Researcher: The target is a bacterial protein with a cupin type-2 domain, and the binder is a nanobody of 125 residues.

Target sequence: MGRTGVAEDRHHSFAAASLEEVTAHGGARPILTRRVVGRTDSLNFIDLTVVPSGSDIGVHTHADDNEEIYVVVSGNATMRVDGRTIAVSPGDVVVNRPGGTHGLWNTGDEEVRLVVIEVPRGRAGRTVP

Starting binder sequence: QVQLVETGGGLVQTGGSLRLSCKASGRTDEIIVLGWFRQAPGKERDFVAKINVLHGSTTYADSVKGRFTISRDNASNMVYLLMNNLKPEDTAVYYCAALALVETGPGTWRLRMYWGQGTQVTVSS

Structure prediction before any mutation:
Amino acid sequence: MGRTGVAEDRHHSFAAASLEEVTAHGGARPILTRRVVGRTDSLNFIDLTVVPSGSDIGVHTHADDNEEIYVVVSGNATMRVDGRTIAVSPGDVVVNRPGGTHGLWNTGDEEVRLVVIEVPRGRAGRTVP
Amino acid sequence: QVQLVETGGGLVQTGGSLRLSCKASGRTDEIIVLGWFRQAPGKERDFVAKINVLHGSTTYADSVKGRFTISRDNASNMVYLLMNNLKPEDTAVYYCAALALVETGPGTWRLRMYWGQGTQVTVSS
Repeated sequence: MGRTGVAEDRHHSFAAASLEEVTAHGGARPILTRRVVGRTDSLNFIDLTVVPSGSDIGVHTHADDNEEIYVVVSGNATMRVDGRTIAVSPGDVVVNRPGGTHGLWNTGDEEVRLVVIEVPRGRAGRTVP
Repeated sequence: QVQLVETGGGLVQTGGSLRLSCKASGRTDEIIVLGWFRQAPGKERDFVAKINVLHGSTTYADSVKGRFTISRDNASNMVYLLMNNLKPEDTAVYYCAALALVETGPGTWRLRMYWGQGTQVTVSS
């Protein structure tokens, strides 16, 4: 059941989301995710994502035309961000810069909940066609 | 390629104390969590305690909270389990464990669990 651009898409919650199982970026164990906001003028997307204990989002490199934001809503995880390994916890915000490389592993016992937001890179300093 | 060697097991009376030690060697720079599990006869391996190498936070199984303390020496790659107020139900083989984040190919990273050989703890009535 697909929906795009309807008014009911303006309010989203983990409790109501119909999450689907995916293997993210070649990760070893699947995650659950739902794109709740698709492309707009200011956003590439917003995803609600659940990472079960022991699951991961595989390391990947972003194109230079976007930034990706992870907002950790609950749970604790390990991330690699541009060659550094860091721990993240609820309330943390991780900004994955254009051209940056990152991955996330749920190394804790509780599920990790993320809001994942991707925005197009600002036009300052870029050549436009 | 992490090796773990436990020491410190033995026989102790109810109410007694024991300290387990675990030495990690090999690719220890990849370790993100160190911990202890235990396996009683006829039972599955159960979580006991863990410590996050990156920020030092600890987590305990409910059955050992307040009695057991996990700690780590960063410089020597040692992890310890101090077990106080031991009970007969604590009798088990105790395993040191390491969770490592390992690059298994170009750009491919996987979690890998390493186990020691175990050390017997026996708590007598």

What is the site like?

Modeller: It spans several strands of the target, bearing Thr78, Arg80, Thr85 to Ala87 and Trp105, and loops bearing Gly26 to Ala28, Val59, Thr107 and Asp109. Numbering is sequential along each chain, with no antibody scheme. Every structure and binding outcome here comes from computation, not experiment.

Researcher: With the starting binder as the working design, is binding gained or reduced by changing isoleucine 32 to arginine?

Modeller: Greatly reduced, in the prediction. Ile32, in CDR1, rests against the target's Thr78 and Thr107. The arginine variant has no reliable placement, so I can only infer that a long, charged side chain suits that spot poorly.

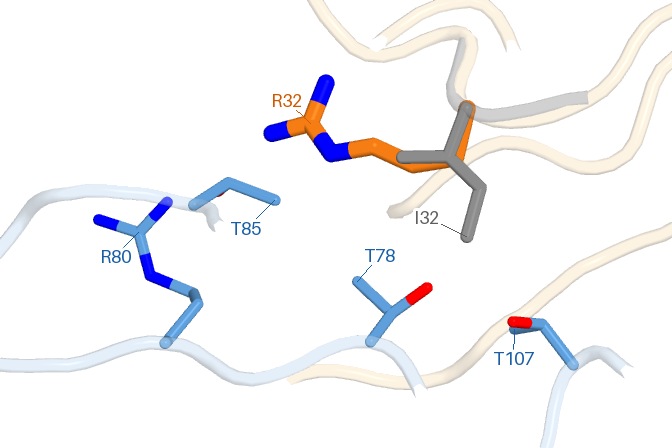
Isoleucine 32 to arginine, laid onto the earlier design's pose, with the old side chain gray, the new one orange and target Thr78, Arg80, Thr85 and Thr107 blue. The close-ups each come from a single predicted structure, whose polar contacts are dashed; the text goes by what most predictions agree on, which may be fewer bonds.

Researcher: What would you expect from threonine 59 to lysine, in CDR2?

Modeller: Expect stronger binding, probably. The threonine has no stable contact, whereas lysine lies against the target's Asp109 and forms a salt bridge, as binder Lys50 already does. That pairing seems to outweigh lost packing of binder Leu54 on target Thr85 and binder His55 on target Ala87. This becomes the working design.

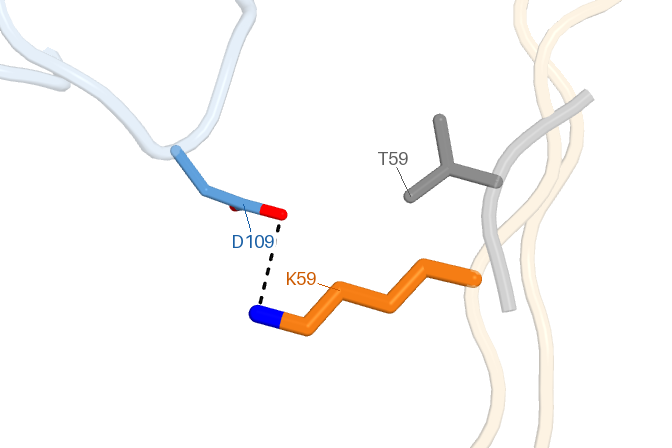
Threonine 59 to lysine, with target Asp109.

Researcher: What happens to binding when the binder's tryptophan 109 changes to glutamate?

Modeller: It is predicted to fall sharply. This CDR3 tryptophan covers the target's Val59, Arg80 and Trp105, and with glutamate no dependable complex emerges. Despite the arginine, that patch probably needs a hydrophobic partner.

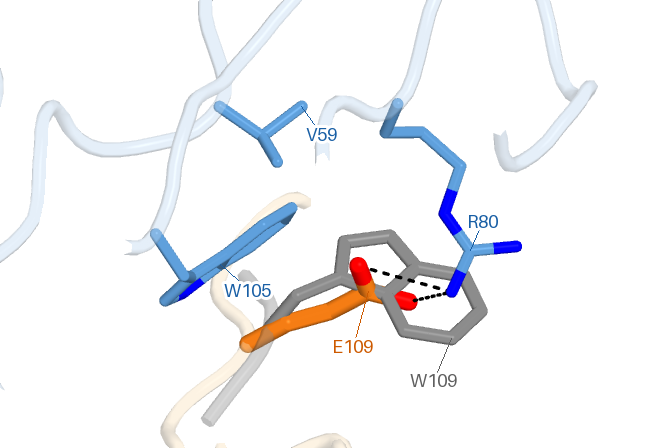
Tryptophan 109 to glutamate, with target Val59, Arg80 and Trp105.

Researcher: True or false: histidine 55 to asparagine strengthens binding.

Modeller: True, predicted binding improves. In CDR2, His55 only grazes the target's Ala87, while asparagine settles against it, perhaps because the smaller amide fits more easily than a ring. The working design now carries Asn55 and Lys59.

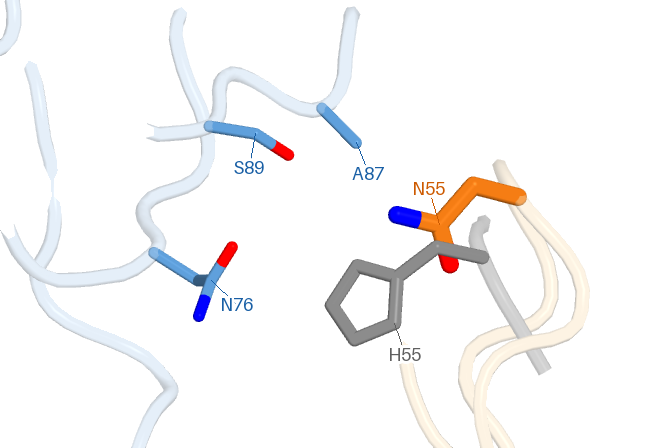
Histidine 55 to asparagine, with target Asn76, Ala87 and Ser89.

Researcher: Is binding gained or reduced with glutamate 30 to aspartate, in CDR1?

Modeller: Neither; it is predicted to be about the same. Glu30 has no consistent contact here. Aspartate forms a salt bridge with the target's Arg80, but binder Leu101 loses its packing on that arginine, so the effects may cancel. Glu30 stays.

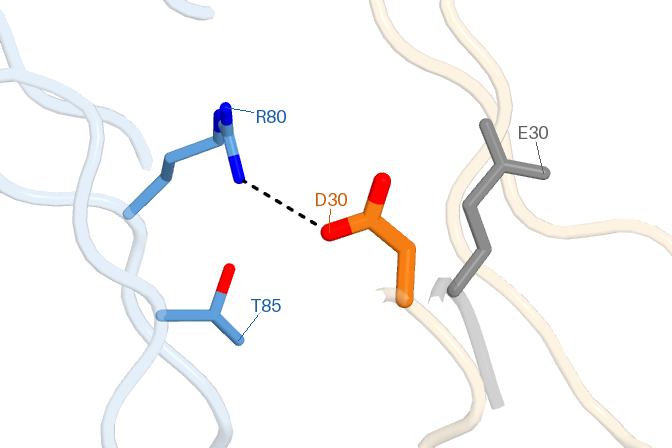
Glutamate 30 to aspartate, with target Arg80 and Thr85.

Researcher: What would you expect from tryptophan 109 to tyrosine?

Modeller: Expect roughly unchanged binding. Tyrosine keeps the contacts with the target's Val59, Arg80 and Trp105 and adds a hydrogen bond to Arg80. A different aromatic ring apparently serves as well, with no net benefit from the new bond, so the change is not kept.

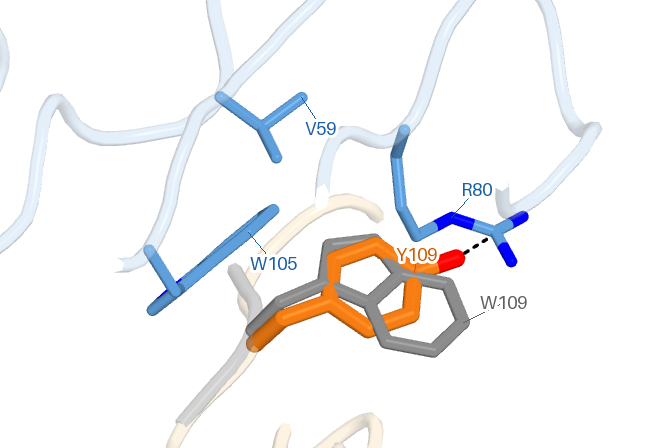
Tryptophan 109 to tyrosine, with target Val59, Arg80 and Trp105.

Researcher: What happens in the leucine 54 to phenylalanine variant?

Modeller: Predicted binding goes down a long way. Leu54, in CDR2, sits on the target's Ile86 and Ala87. Phenylalanine trades Ile86 for Thr85, and neighbouring binder Asn55 comes off Ala87. The larger, stiffer side chain may keep the loop from seating on this strand.

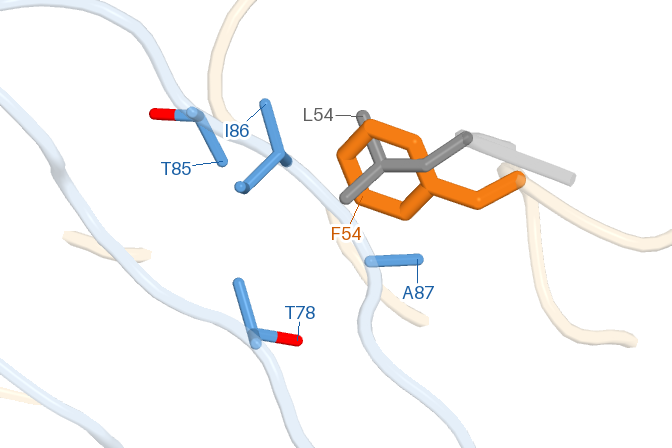
Leucine 54 to phenylalanine, with target Thr78, Thr85, Ile86 and Ala87.

Researcher: True or false: isoleucine 32 to glutamine strengthens binding.

Modeller: False; modelled binding gets much weaker. Glutamine still meets the target's Thr78 and hydrogen bonds to it, but loses Thr107. Binder Glu30 also gains a salt bridge to target Arg80 and a hydrogen bond to target Thr85. These polar contacts, which compete with water, seem a poor substitute for isoleucine's nonpolar fit.

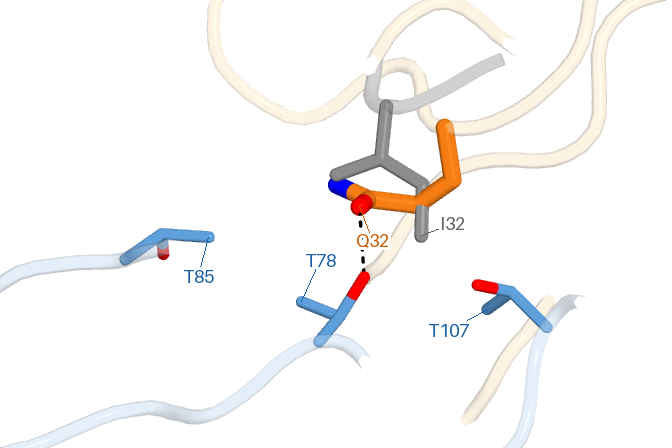
Isoleucine 32 to glutamine, with target Thr78, Thr85 and Thr107.

Researcher: Is binding gained or reduced with isoleucine 32 to tyrosine?

Modeller: Heavily reduced, by prediction. Tyrosine touches the target's Thr78 and Thr85 instead of Thr78 and Thr107. Binder Glu30 pairs with target Arg80 and binder Leu111 reaches target Gly54, but the binder's Leu101 and Trp109 both lose Arg80. Taken with arginine and glutamine, this suggests that position 32 needs something compact and nonpolar.

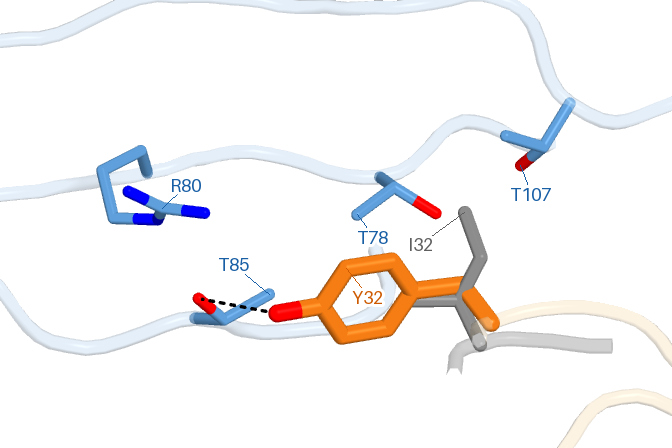
Isoleucine 32 to tyrosine, with target Thr78, Arg80, Thr85 and Thr107.

Researcher: What would you expect from arginine 110 to serine, in CDR3?

Modeller: Expect weaker binding, most likely. Arg110 hydrogen bonds to the backbone of the target's Gly26 and leans on Ala28. Serine makes no lasting contact and is probably too short to reach that loop.

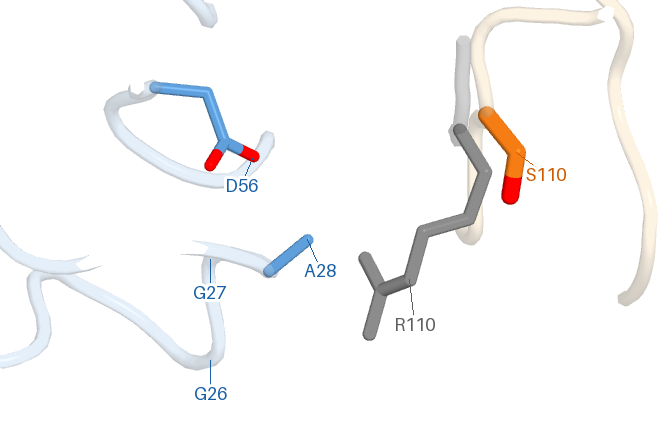
Arginine 110 to serine, with target Gly26, Gly27, Ala28 and Asp56.

Researcher: What happens with asparagine 52 to aspartate, in CDR2?

Modeller: Computed binding drops steeply. Asn52 only brushes the target's Ala87, and aspartate is just as marginal at Thr107. Binder Asn55 loses Ala87, while binder Glu30 gains a salt bridge to target Arg80. These shifts don't readily explain so large a loss, though the added charge may be costly at the interface.

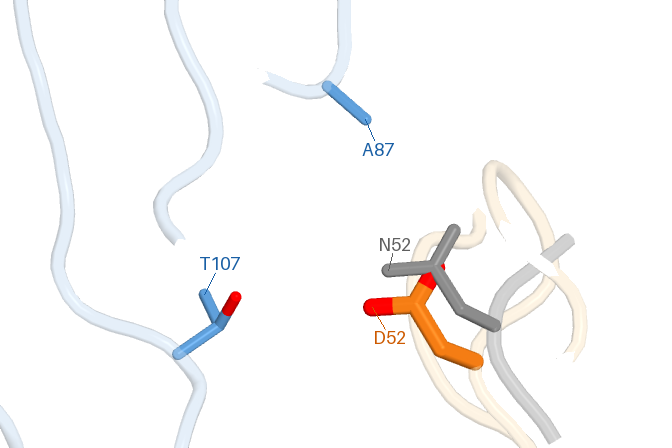
Asparagine 52 to aspartate, with target Ala87 and Thr107.

Researcher: True or false: arginine 110 to valine strengthens binding.

Modeller: False; it is predicted to weaken. Valine gives up the contacts with the target's Gly26 and Ala28, although binder Leu54 picks up target Thr85. Like serine, it presumably lacks the reach, and its side chain cannot donate a hydrogen bond.

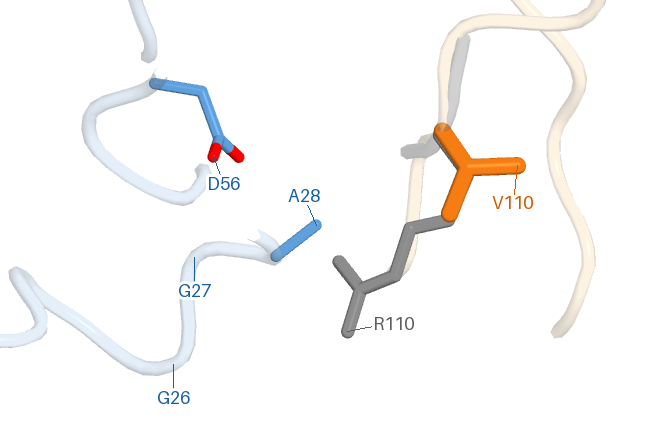
Arginine 110 to valine, with target Gly26, Gly27, Ala28 and Asp56.

Researcher: Is binding gained or reduced with leucine 101 to methionine?

Modeller: The prediction is a large reduction. Leu101, in CDR3, nestles against the target's Arg80 and Trp105, and the methionine variant cannot be placed with confidence. Both residues are hydrophobic, so leucine's branched shape may matter, but there are no new contacts to confirm that.

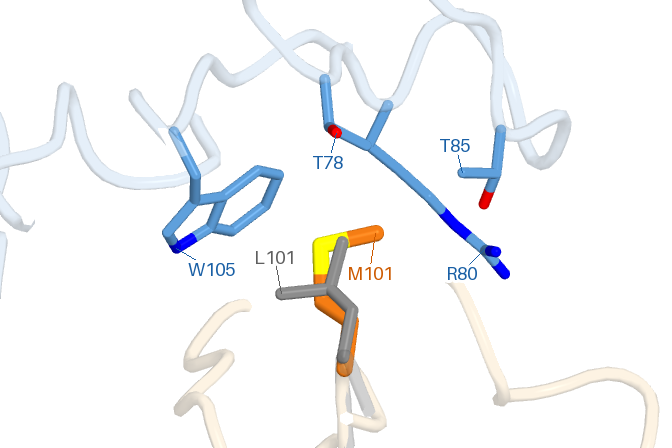
Leucine 101 to methionine, with target Thr78, Arg80, Thr85 and Trp105.

Researcher: What would you expect from leucine 99 to glycine?

Modeller: Expect far weaker binding. Leu99 presses on the target's Thr107, and with glycine the binder finds no convincing position. Removing the side chain takes away that packing and may also loosen CDR3.

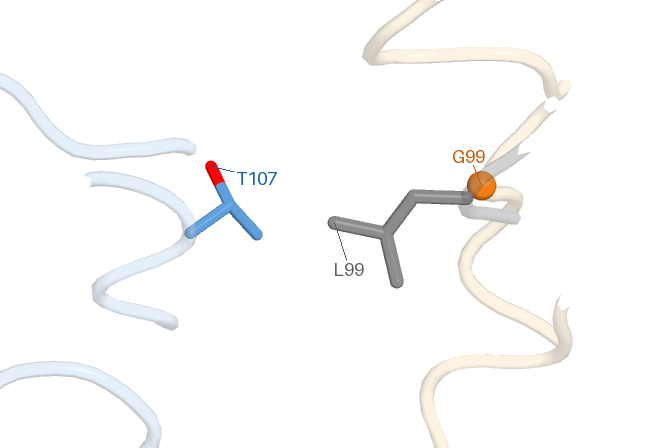
Leucine 99 to glycine, with target Thr107.

Researcher: What happens in the leucine 111 to phenylalanine variant?

Modeller: Binding is expected to go down greatly. Leu111, also in CDR3, lies across the target's Trp105 and Thr107. With phenylalanine the arrangement of the complex becomes uncertain, possibly because the ring is too bulky for that space.

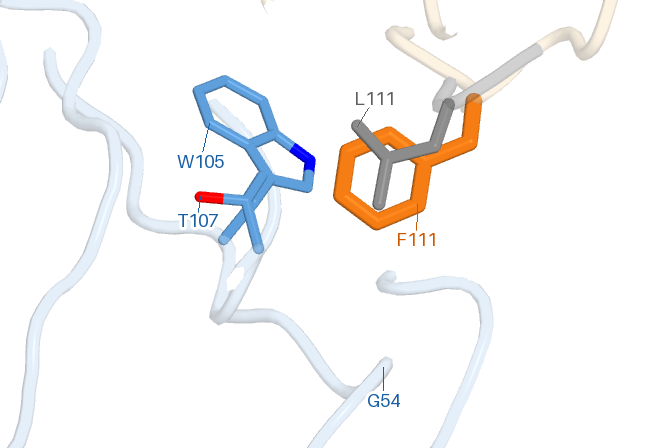
Leucine 111 to phenylalanine, with target Gly54, Trp105 and Thr107.

Researcher: True or false: tryptophan 109 to leucine strengthens binding.

Modeller: True, modelled binding improves. Leucine keeps the target's Val59 and Trp105 but lets go of Arg80. Binder Leu101 also leaves Arg80, while binder Leu54 gains target Thr85. Alongside glutamate and tyrosine, this suggests that the position needs hydrophobic surface but no aromatic ring. Leu109 joins the working design.

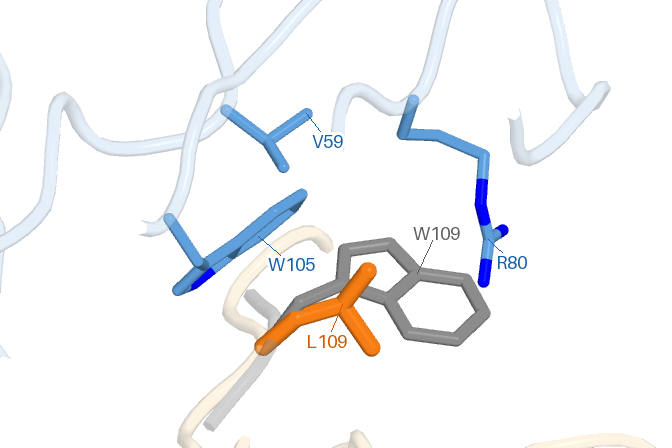
Tryptophan 109 to leucine, with target Val59, Arg80 and Trp105.

Researcher: Is binding gained or reduced on returning lysine 59 to threonine?

Modeller: Reduced, according to the prediction. The salt bridge and packing with the target's Asp109 disappear, and threonine offers no regular contact in their place. That supports the value of the charge pair with Leu109 present too, so Lys59 stays.

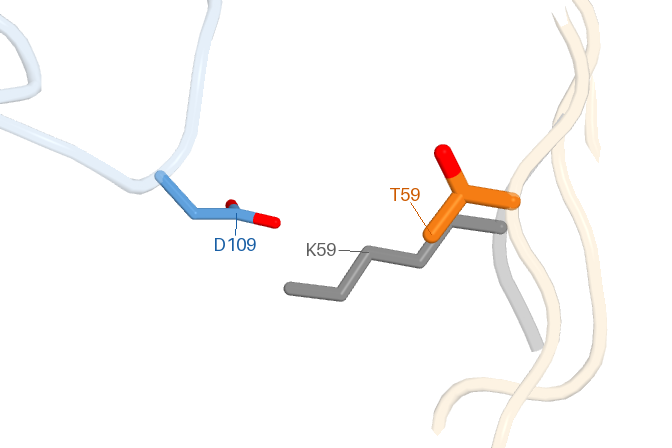
Lysine 59 to threonine, with target Asp109.

Researcher: What would you expect from arginine 110 to phenylalanine?

Modeller: Expect much weaker binding. The ring holds neither Gly26 nor Ala28 of the target, and a new salt bridge from binder Glu103 to target Arg80 does not compensate. With serine and valine in mind, I infer that this position needs both length and a hydrogen bond donor.

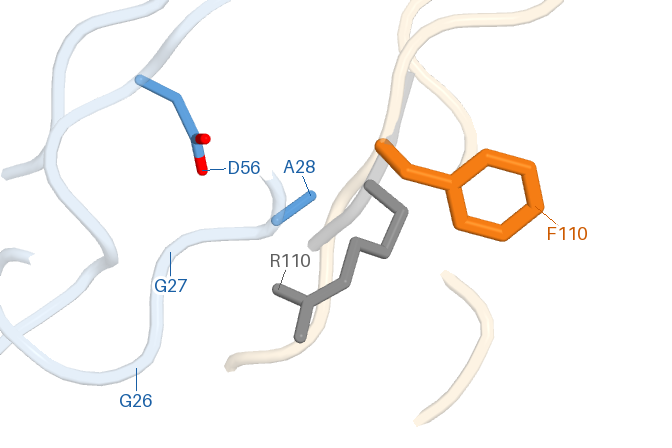
Arginine 110 to phenylalanine, with target Gly26, Gly27, Ala28 and Asp56.

Researcher: Which design comes out best overall?

Modeller: The one combining histidine 55 to asparagine, threonine 59 to lysine and tryptophan 109 to leucine. It is predicted to bind far better than the start, with moderate confidence in the modelled interface.

Final sequence: QVQLVETGGGLVQTGGSLRLSCKASGRTDEIIVLGWFRQAPGKERDFVAKINVLNGSTKYADSVKGRFTISRDNASNMVYLLMNNLKPEDTAVYYCAALALVETGPGTLRLRMYWGQGTQVTVSS

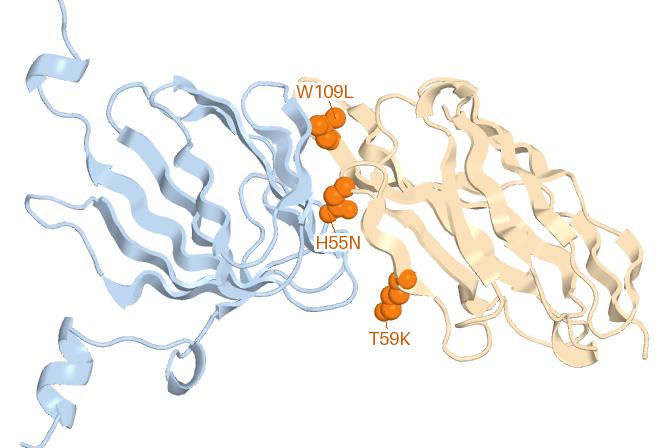
The whole final complex, with the target pale blue, the binder pale orange and the changed side chains Asn55, Lys59 and Leu109 as orange spheres.

Researcher: So what does this target want from a binder?

Modeller: The predictions favor branched, nonpolar side chains across the site. Binder leucines 99, 101, 109 and 111 cover the target's Val59, Trp105 and Thr107, binder Ile32 meets target Thr78, and binder Leu54 lies along target Thr85 to Ala87, with the small amide of Asn55 beside it.

They also favor well-placed positive side chains: binder Lys50 and Lys59 pairing with target Asp109, and binder Arg110 reaching the backbone of target Gly26. Binder Glu30 pairs with target Arg80 in the final design, but new salt bridges to that arginine also appear in much poorer variants, so they are an unreliable guide.

The predictions argue against aromatic rings at binder positions 32, 54, 110 and 111, long polar residues at 32, negative charge at 52 or 109, methionine at 101, and shortening the side chain at 99 or 110.